The starting design is a nanobody set against a phage tail assembly protein from Brevundimonas. Its CDR1, CDR2 and part of its framework rest on a helical face of the target, while CDR3 also runs along the target's N-terminal loop. All structures and binding effects here are computed, not measured in a laboratory.

Target: MSDTELQSGDDEAPAFERGVDDNGRAWVKVPLQRPLQRADNKYDHVIVRAPLGSDYQGTSLSAIHQADYNALCVVIPRITEPVIHKQDLQRMPSDDLAMISGEVVAFLYTRAQRRQLGLTE

Starting nanobody: QVQLVESGGGLVQSGDSLRLSCTASGRTLIWLSMGWYRQAPGKRRELVADIQLFGGTIYADSVKGRFTISRDNTKDTVYLQMNSLKPEDTAVYYCNALSLDTLRYYWGKGTQVTVSS

This is the structural model for those sequences.
Amino acid sequence: MSDTELQSGDDEAPAFERGVDDNGRAWVKVPLQRPLQRADNKYDHVIVRAPLGSDYQGTSLSAIHQADYNALCVVIPRITEPVIHKQDLQRMPSDDLAMISGEVVAFLYTRAQRRQLGLTE
Amino acid sequence: QVQLVESGGGLVQSGDSLRLSCTASGRTLIWLSMGWYRQAPGKRRELVADIQLFGGTIYADSVKGRFTISRDNTKDTVYLQMNSLKPEDTAVYYCNALSLDTLRYYWGKGTQVTVSS
């Protein structure tokens, strides 16, 4: 399915589905090139949620900005549905890792933009 | 509108180097990630390298040590220095970038790299 969906030369890809849950927590649906296998289920996407302060325990915002692998291994399991465990990350194709990592880092800038504008959220 | 324009592709021999460039033009946007994917005939598009706004990088295992990604944020340009090229590197190379303004990914139209034995 995903291999036949590749189209050369498109300037703008379809937007990933995004939203805010009932508690105000932002999320993004990230499609996976290699589906995640869980028992009898295959997941061709994962929900990545905006990290809360506690999701960074054991690492730092600076390390996440740098896409540090060890920092990502700490944070990603805490913010993904289905949960992406460290063992899944060890086997993950780098293109899936790059997409998930980019979305995690993007949540940092969305928060900074709100503070810079003086908005309370 | 936003366009990602690749350049630097071509035909080279095994062992040669090439440098790809990709410049974002049109609207002025803040680019969080910029990177390169490649697709050989009959294969899926795969990541080659990705670079974040403040320098974090991810490389495919097949290119580590041979390819180097970098970016010039004053020019909205990402580069891929490809050293020690192999026939297996033959593909169309696509620029990809994520905008902080739109939260969307953009793709270039691609540039052909062909490595002969």

Numbering is sequential along each chain, with no antibody scheme. Each mutant is built on and compared with the reference, the best design so far.

We begin with Y106G, in CDR3, where the tyrosine lies against the target's D11 and E12. This mutant should bind less avidly than the reference. It has no reliable pose, perhaps because glycine both removes a surface for the target's loop to lean on and loosens the backbone.

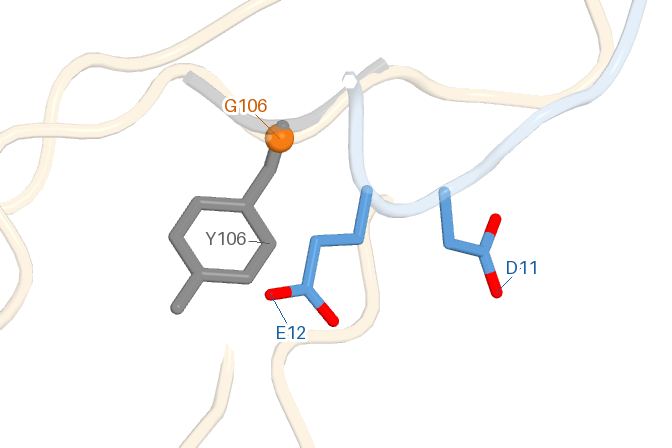
Y106G laid onto the earlier design's pose beside target D11 and E12, with the old side chain gray, the new one orange and target residues blue. These views use one predicted model apiece and draw its polar contacts as dashes; some don't hold up in repeat predictions, and the text doesn't count them.

Next is Y59H+Y105F. Y59, in CDR2, only grazes the target's S94. Y105, in CDR3, pairs backbones with the target's A13, packs against F16 and M99, and hydrogen-bonds to E103. On this prediction, the pair would weaken binding. The binder cannot be placed with confidence. Phenylalanine lacks the hydroxyl suited to the target's E103, a plausible cause, though the two changes cannot be separated.

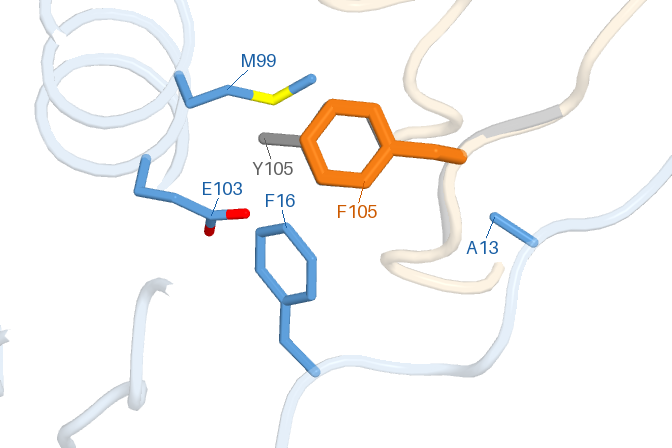
Y105F laid onto the earlier design's pose, with target A13, F16, M99 and E103.

Y105L alone replaces that same tyrosine. With it, the modelled complex forms less readily, and no dependable pose emerges. Leucine is hydrophobic but has neither ring nor hydroxyl, so greasiness alone seems insufficient here.

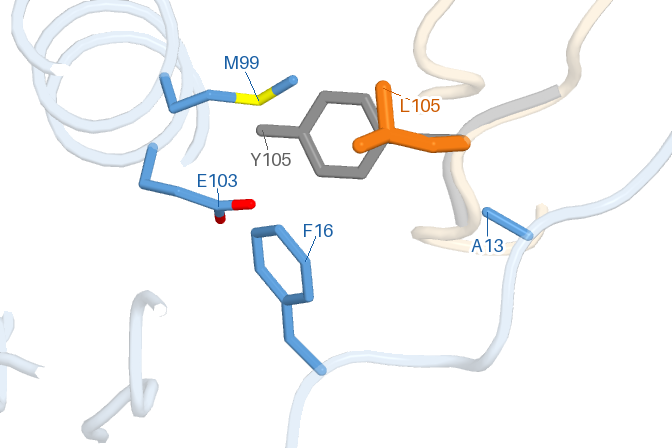
Y105L laid onto the earlier design's pose, with target A13, F16, M99 and E103.

F54Y+G56S alters CDR2, where F54 rests on the target's Y109 and G56 brushes its Q66. If both changes are made, the binder is predicted to bind worse. Its placement is uncertain. The added hydroxyl or the loss of glycine's flexibility could be responsible.

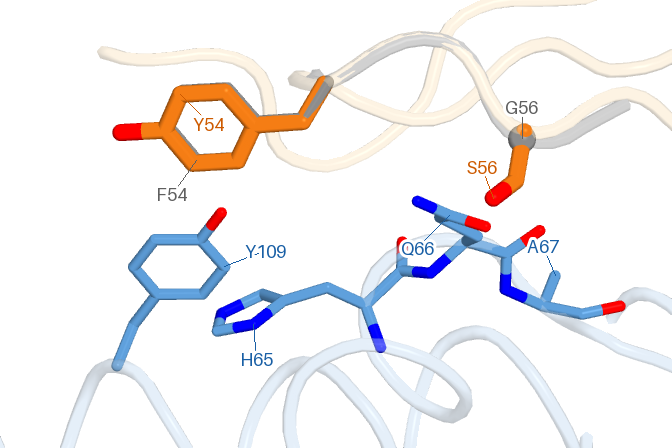
F54Y+G56S laid onto the earlier design's pose, with target H65, Q66, A67 and Y109.

L32E changes a CDR1 leucine that sits on the target's V105, A106 and Y109. With this change included, the binder is expected to underperform the reference. No convincing pose is found, probably because burying a carboxylate against a nonpolar patch costs it water and offers no compensating charge.

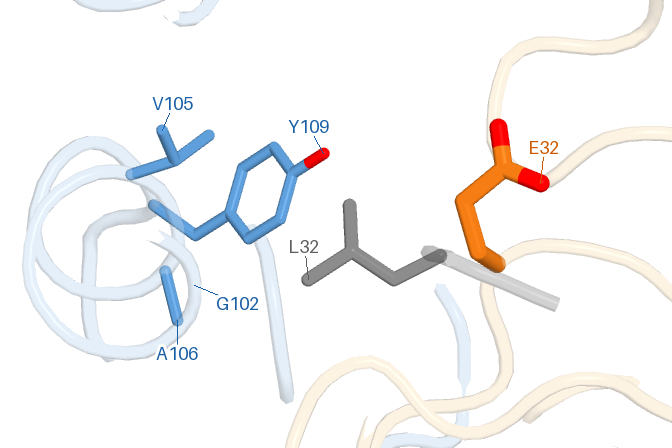
L32E, with target G102, V105, A106 and Y109.

F54E replaces the CDR2 ring that rests on the target's Y109. For this variant, we'd expect binding to be far stronger than the reference's. The glutamate packs against the target's H65 and hydrogen-bonds to Y109, suggesting that this spot offers polar partners a phenyl ring cannot use. F54E is carried forward.

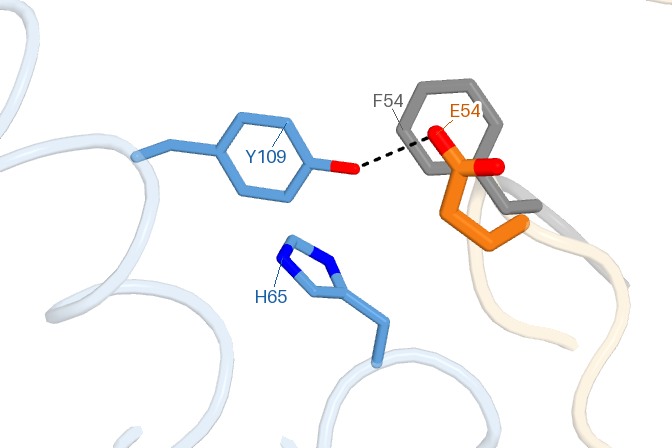
F54E, with target H65 and Y109.

L32E is now tested on this background, where the leucine still touches the target's V105, A106 and Y109. The mutant should bind far less avidly than the reference. Again there is no trustworthy pose. Glutamate's effect evidently depends on its neighbors, which are more hydrophobic here than around binder position 54.

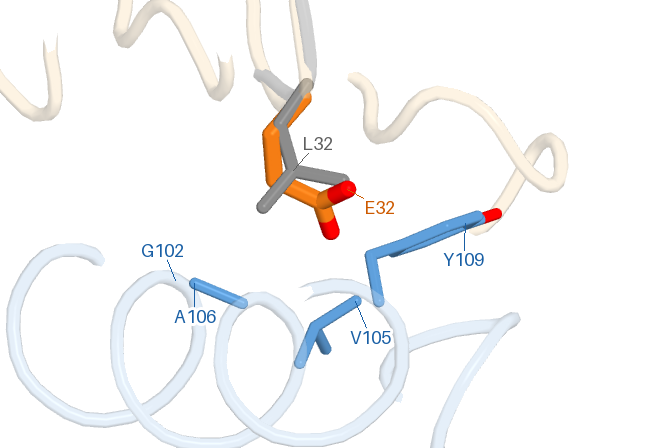
L32E laid onto the earlier design's pose, with target G102, V105, A106 and Y109.

D50L changes a CDR2 aspartate that packs against the target's A98. The prediction is weaker binding. Leucine keeps that contact, but the surroundings shift. The binder's Q3 reaches target D11 and its Y37 reaches target D95. Its L47 leaves target D95, moving a backbone hydrogen bond to S94, and its I58 loses target A98. Leucine seems a natural partner for alanine, and these mixed shifts do not clearly explain the result.

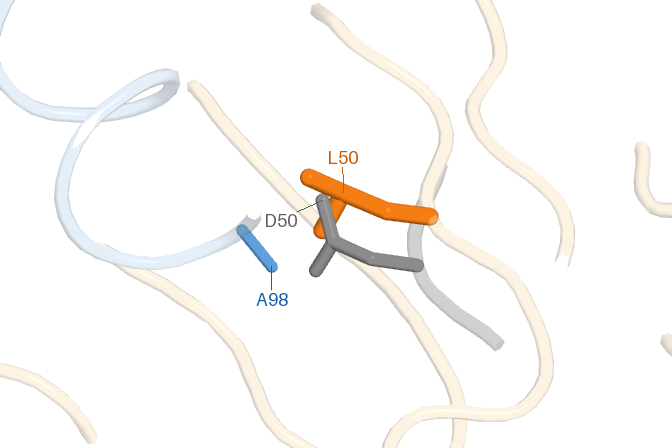
D50L, with target A98.

In Q52N+Y105L, the CDR2 glutamine lightly touches the target's A67, G102 and V105, while the tyrosine engages its A13, F16, M99 and E103. The computed complex forms far less readily, with no settled pose. Y105L was already unfavorable alone, so we learn little about asparagine.

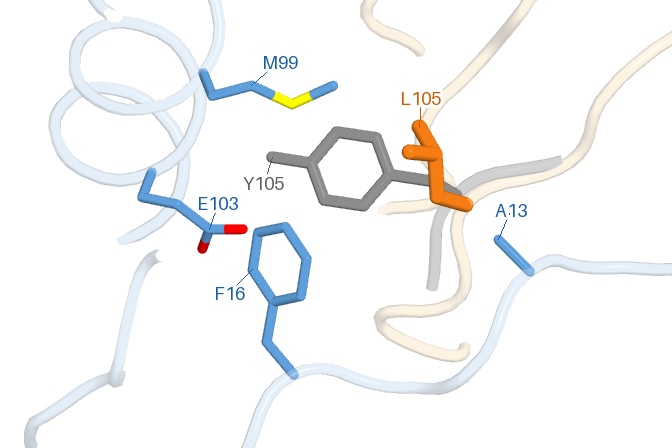
Y105L laid onto the earlier design's pose, with target A13, F16, M99 and E103.

L32I+Y105L combines the same tyrosine replacement with an isomer of the leucine on the target's V105, A106 and Y109. With both made, the binder is predicted to bind far worse. The pose is unreliable. Losing the tyrosine may be explanation enough, and isoleucine's own effect remains unknown.

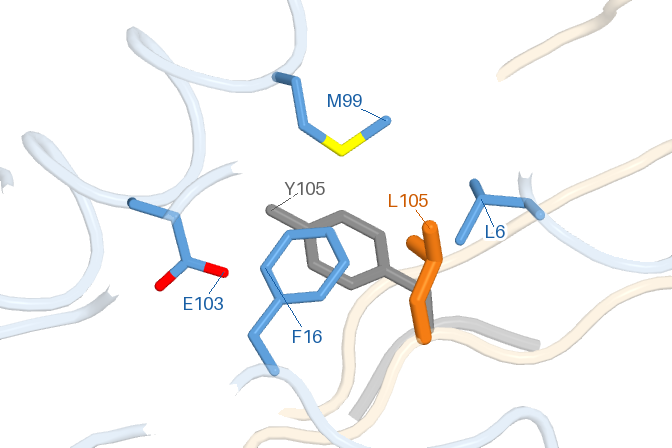
Y105L, with target L6, F16, M99 and E103.

R104Y replaces a CDR3 arginine that packs against the target's E12 and A15 and forms a salt bridge with E12. With it included, the binder is expected to fall behind the reference. Tyrosine preserves both packing contacts but loses the salt bridge, which suggests that charge matters beside this acidic loop.

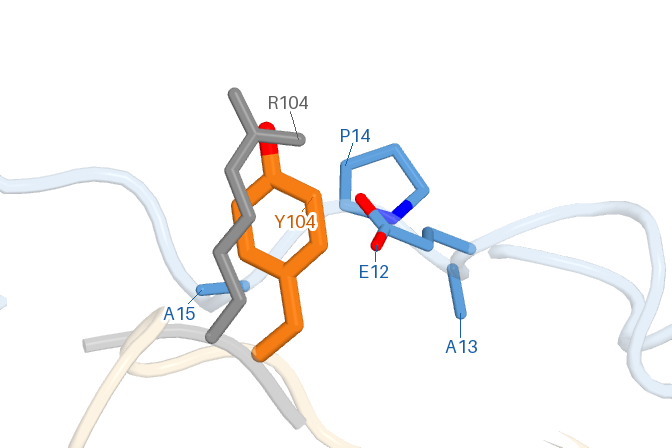
R104Y, with target E12, A13, P14 and A15.

L100F enlarges a CDR3 leucine lying on the target's A106 and Y109. We'd expect binding far weaker than the reference's. The binder finds no clear placement, possibly because a rigid ring cannot fit against the helix where leucine does.

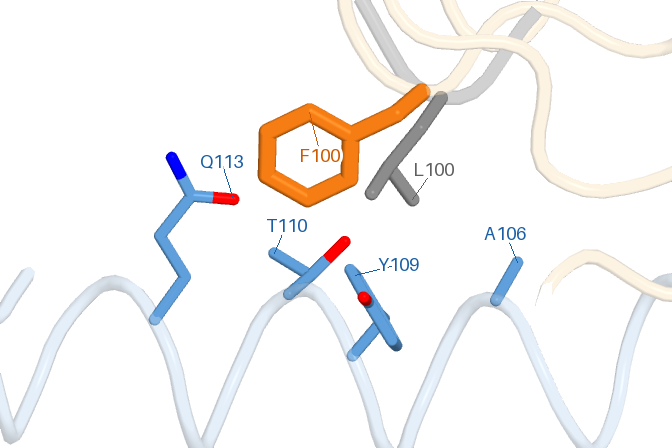
L100F, with target A106, Y109, T110 and Q113.

D50L+Q52M changes the aspartate on the target's A98 together with the glutamine skimming its A67, G102 and V105. This mutant should bind more avidly than the reference. L50 keeps target A98, and M52 packs against target A67 and V105. The binder's G56 gains a backbone hydrogen bond to target Q66, while its I58 loses target A98. Since D50L alone was unfavorable on the same reference, methionine appears to make the difference, probably by fitting its flexible, nonpolar chain among small residues. Whether it needs L50 is untested. Both changes are carried forward.

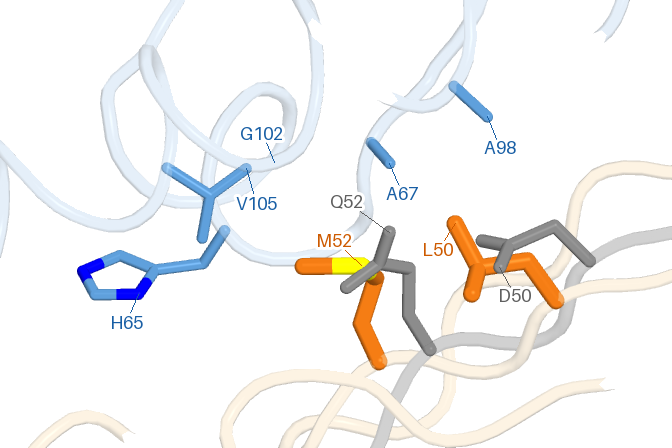
D50L+Q52M, with target H65, A67, A98, G102 and V105.

L100Y changes the leucine that now touches the target's A106, Y109 and L119. On this prediction, binding would be much weaker. No credible pose results. Both aromatic replacements fare poorly, which points to limited room.

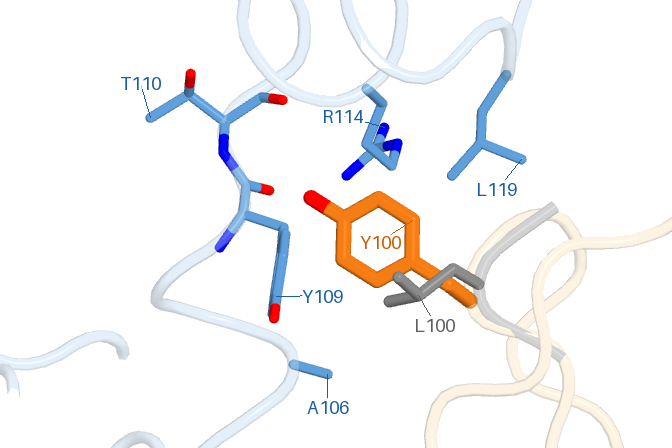
L100Y laid onto the earlier design's pose, with target A106, Y109, T110, R114 and L119.

R104D reverses the charge of the arginine paired with the target's E12. The modelled complex forms less readily. Aspartate makes only a faint contact with the target's A15. As with tyrosine, the salt bridge is gone, and the acidic loop may also repel the new side chain.

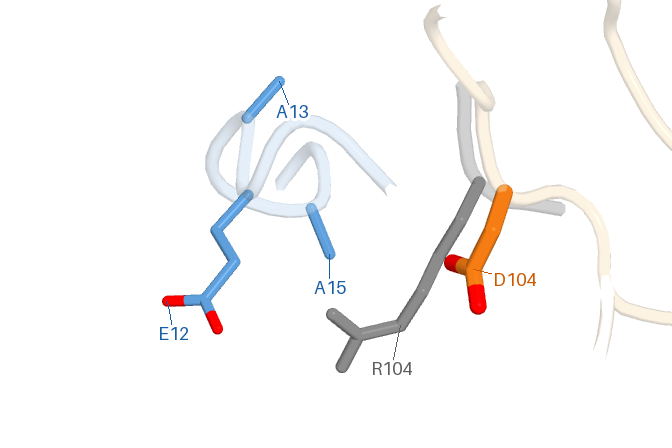
R104D, with target E12, A13 and A15.

L32P shortens the CDR1 side chain lying on the target's V105, A106 and Y109. If this change is made, the binder is predicted to bind far better. Proline touches only target A106. Meanwhile the binder's M52 gains target S101 and G102 and its I58 regains target A98, although G56 loses its bond to target Q66 and L100 leaves target A106. A compact, uncharged residue may let the binder settle more closely, or proline may stiffen CDR1 in a useful shape. L32P is kept.

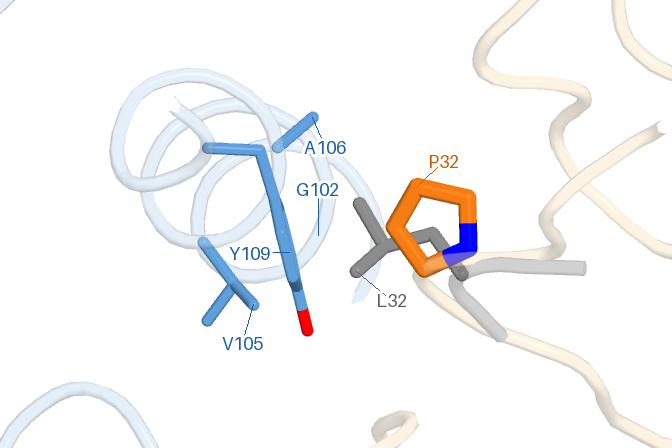
L32P, with target G102, V105, A106 and Y109.

The best design overall is L32P+D50L+Q52M+F54E. It is predicted to bind far better than the start, and its interface is modelled with confidence.

Final nanobody: QVQLVESGGGLVQSGDSLRLSCTASGRTLIWPSMGWYRQAPGKRRELVALIMLEGGTIYADSVKGRFTISRDNTKDTVYLQMNSLKPEDTAVYYCNALSLDTLRYYWGKGTQVTVSS

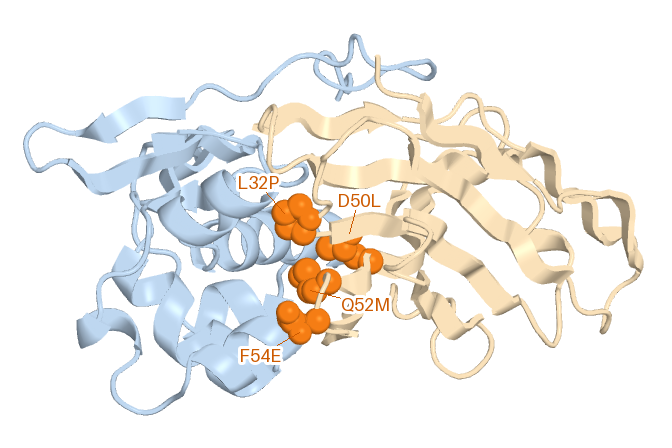
The whole final complex, with the target pale blue, the binder pale orange and side chains that differ from the start as orange spheres.

What does this target want? On its helical face, the predictions favor nonpolar side chains of the right size: proline at binder position 32 against target A106, methionine at 52 (tested with leucine at 50) among target A67, S101, G102 and V105, and leucine at 100 against target Y109, R114 and L119. The binder's L29, I30, L47, L53 and I58 add hydrophobic contacts, but were never varied. Position 54 favors glutamate, which in the final model packs against target H65 and makes a backbone hydrogen bond to Q66, no longer bonding to Y109.

In CDR3, the predictions favor tyrosine at 105 to meet target F16, M99 and E103, and tyrosine over glycine at 106 beside target D11. They also favor arginine at 104, although in the final model it bonds to the backbone of target A13 instead of pairing with E12. They argue against glutamate at 32, aromatic rings at 100, leucine at 105, loss of the positive charge at 104, and D50L on its own.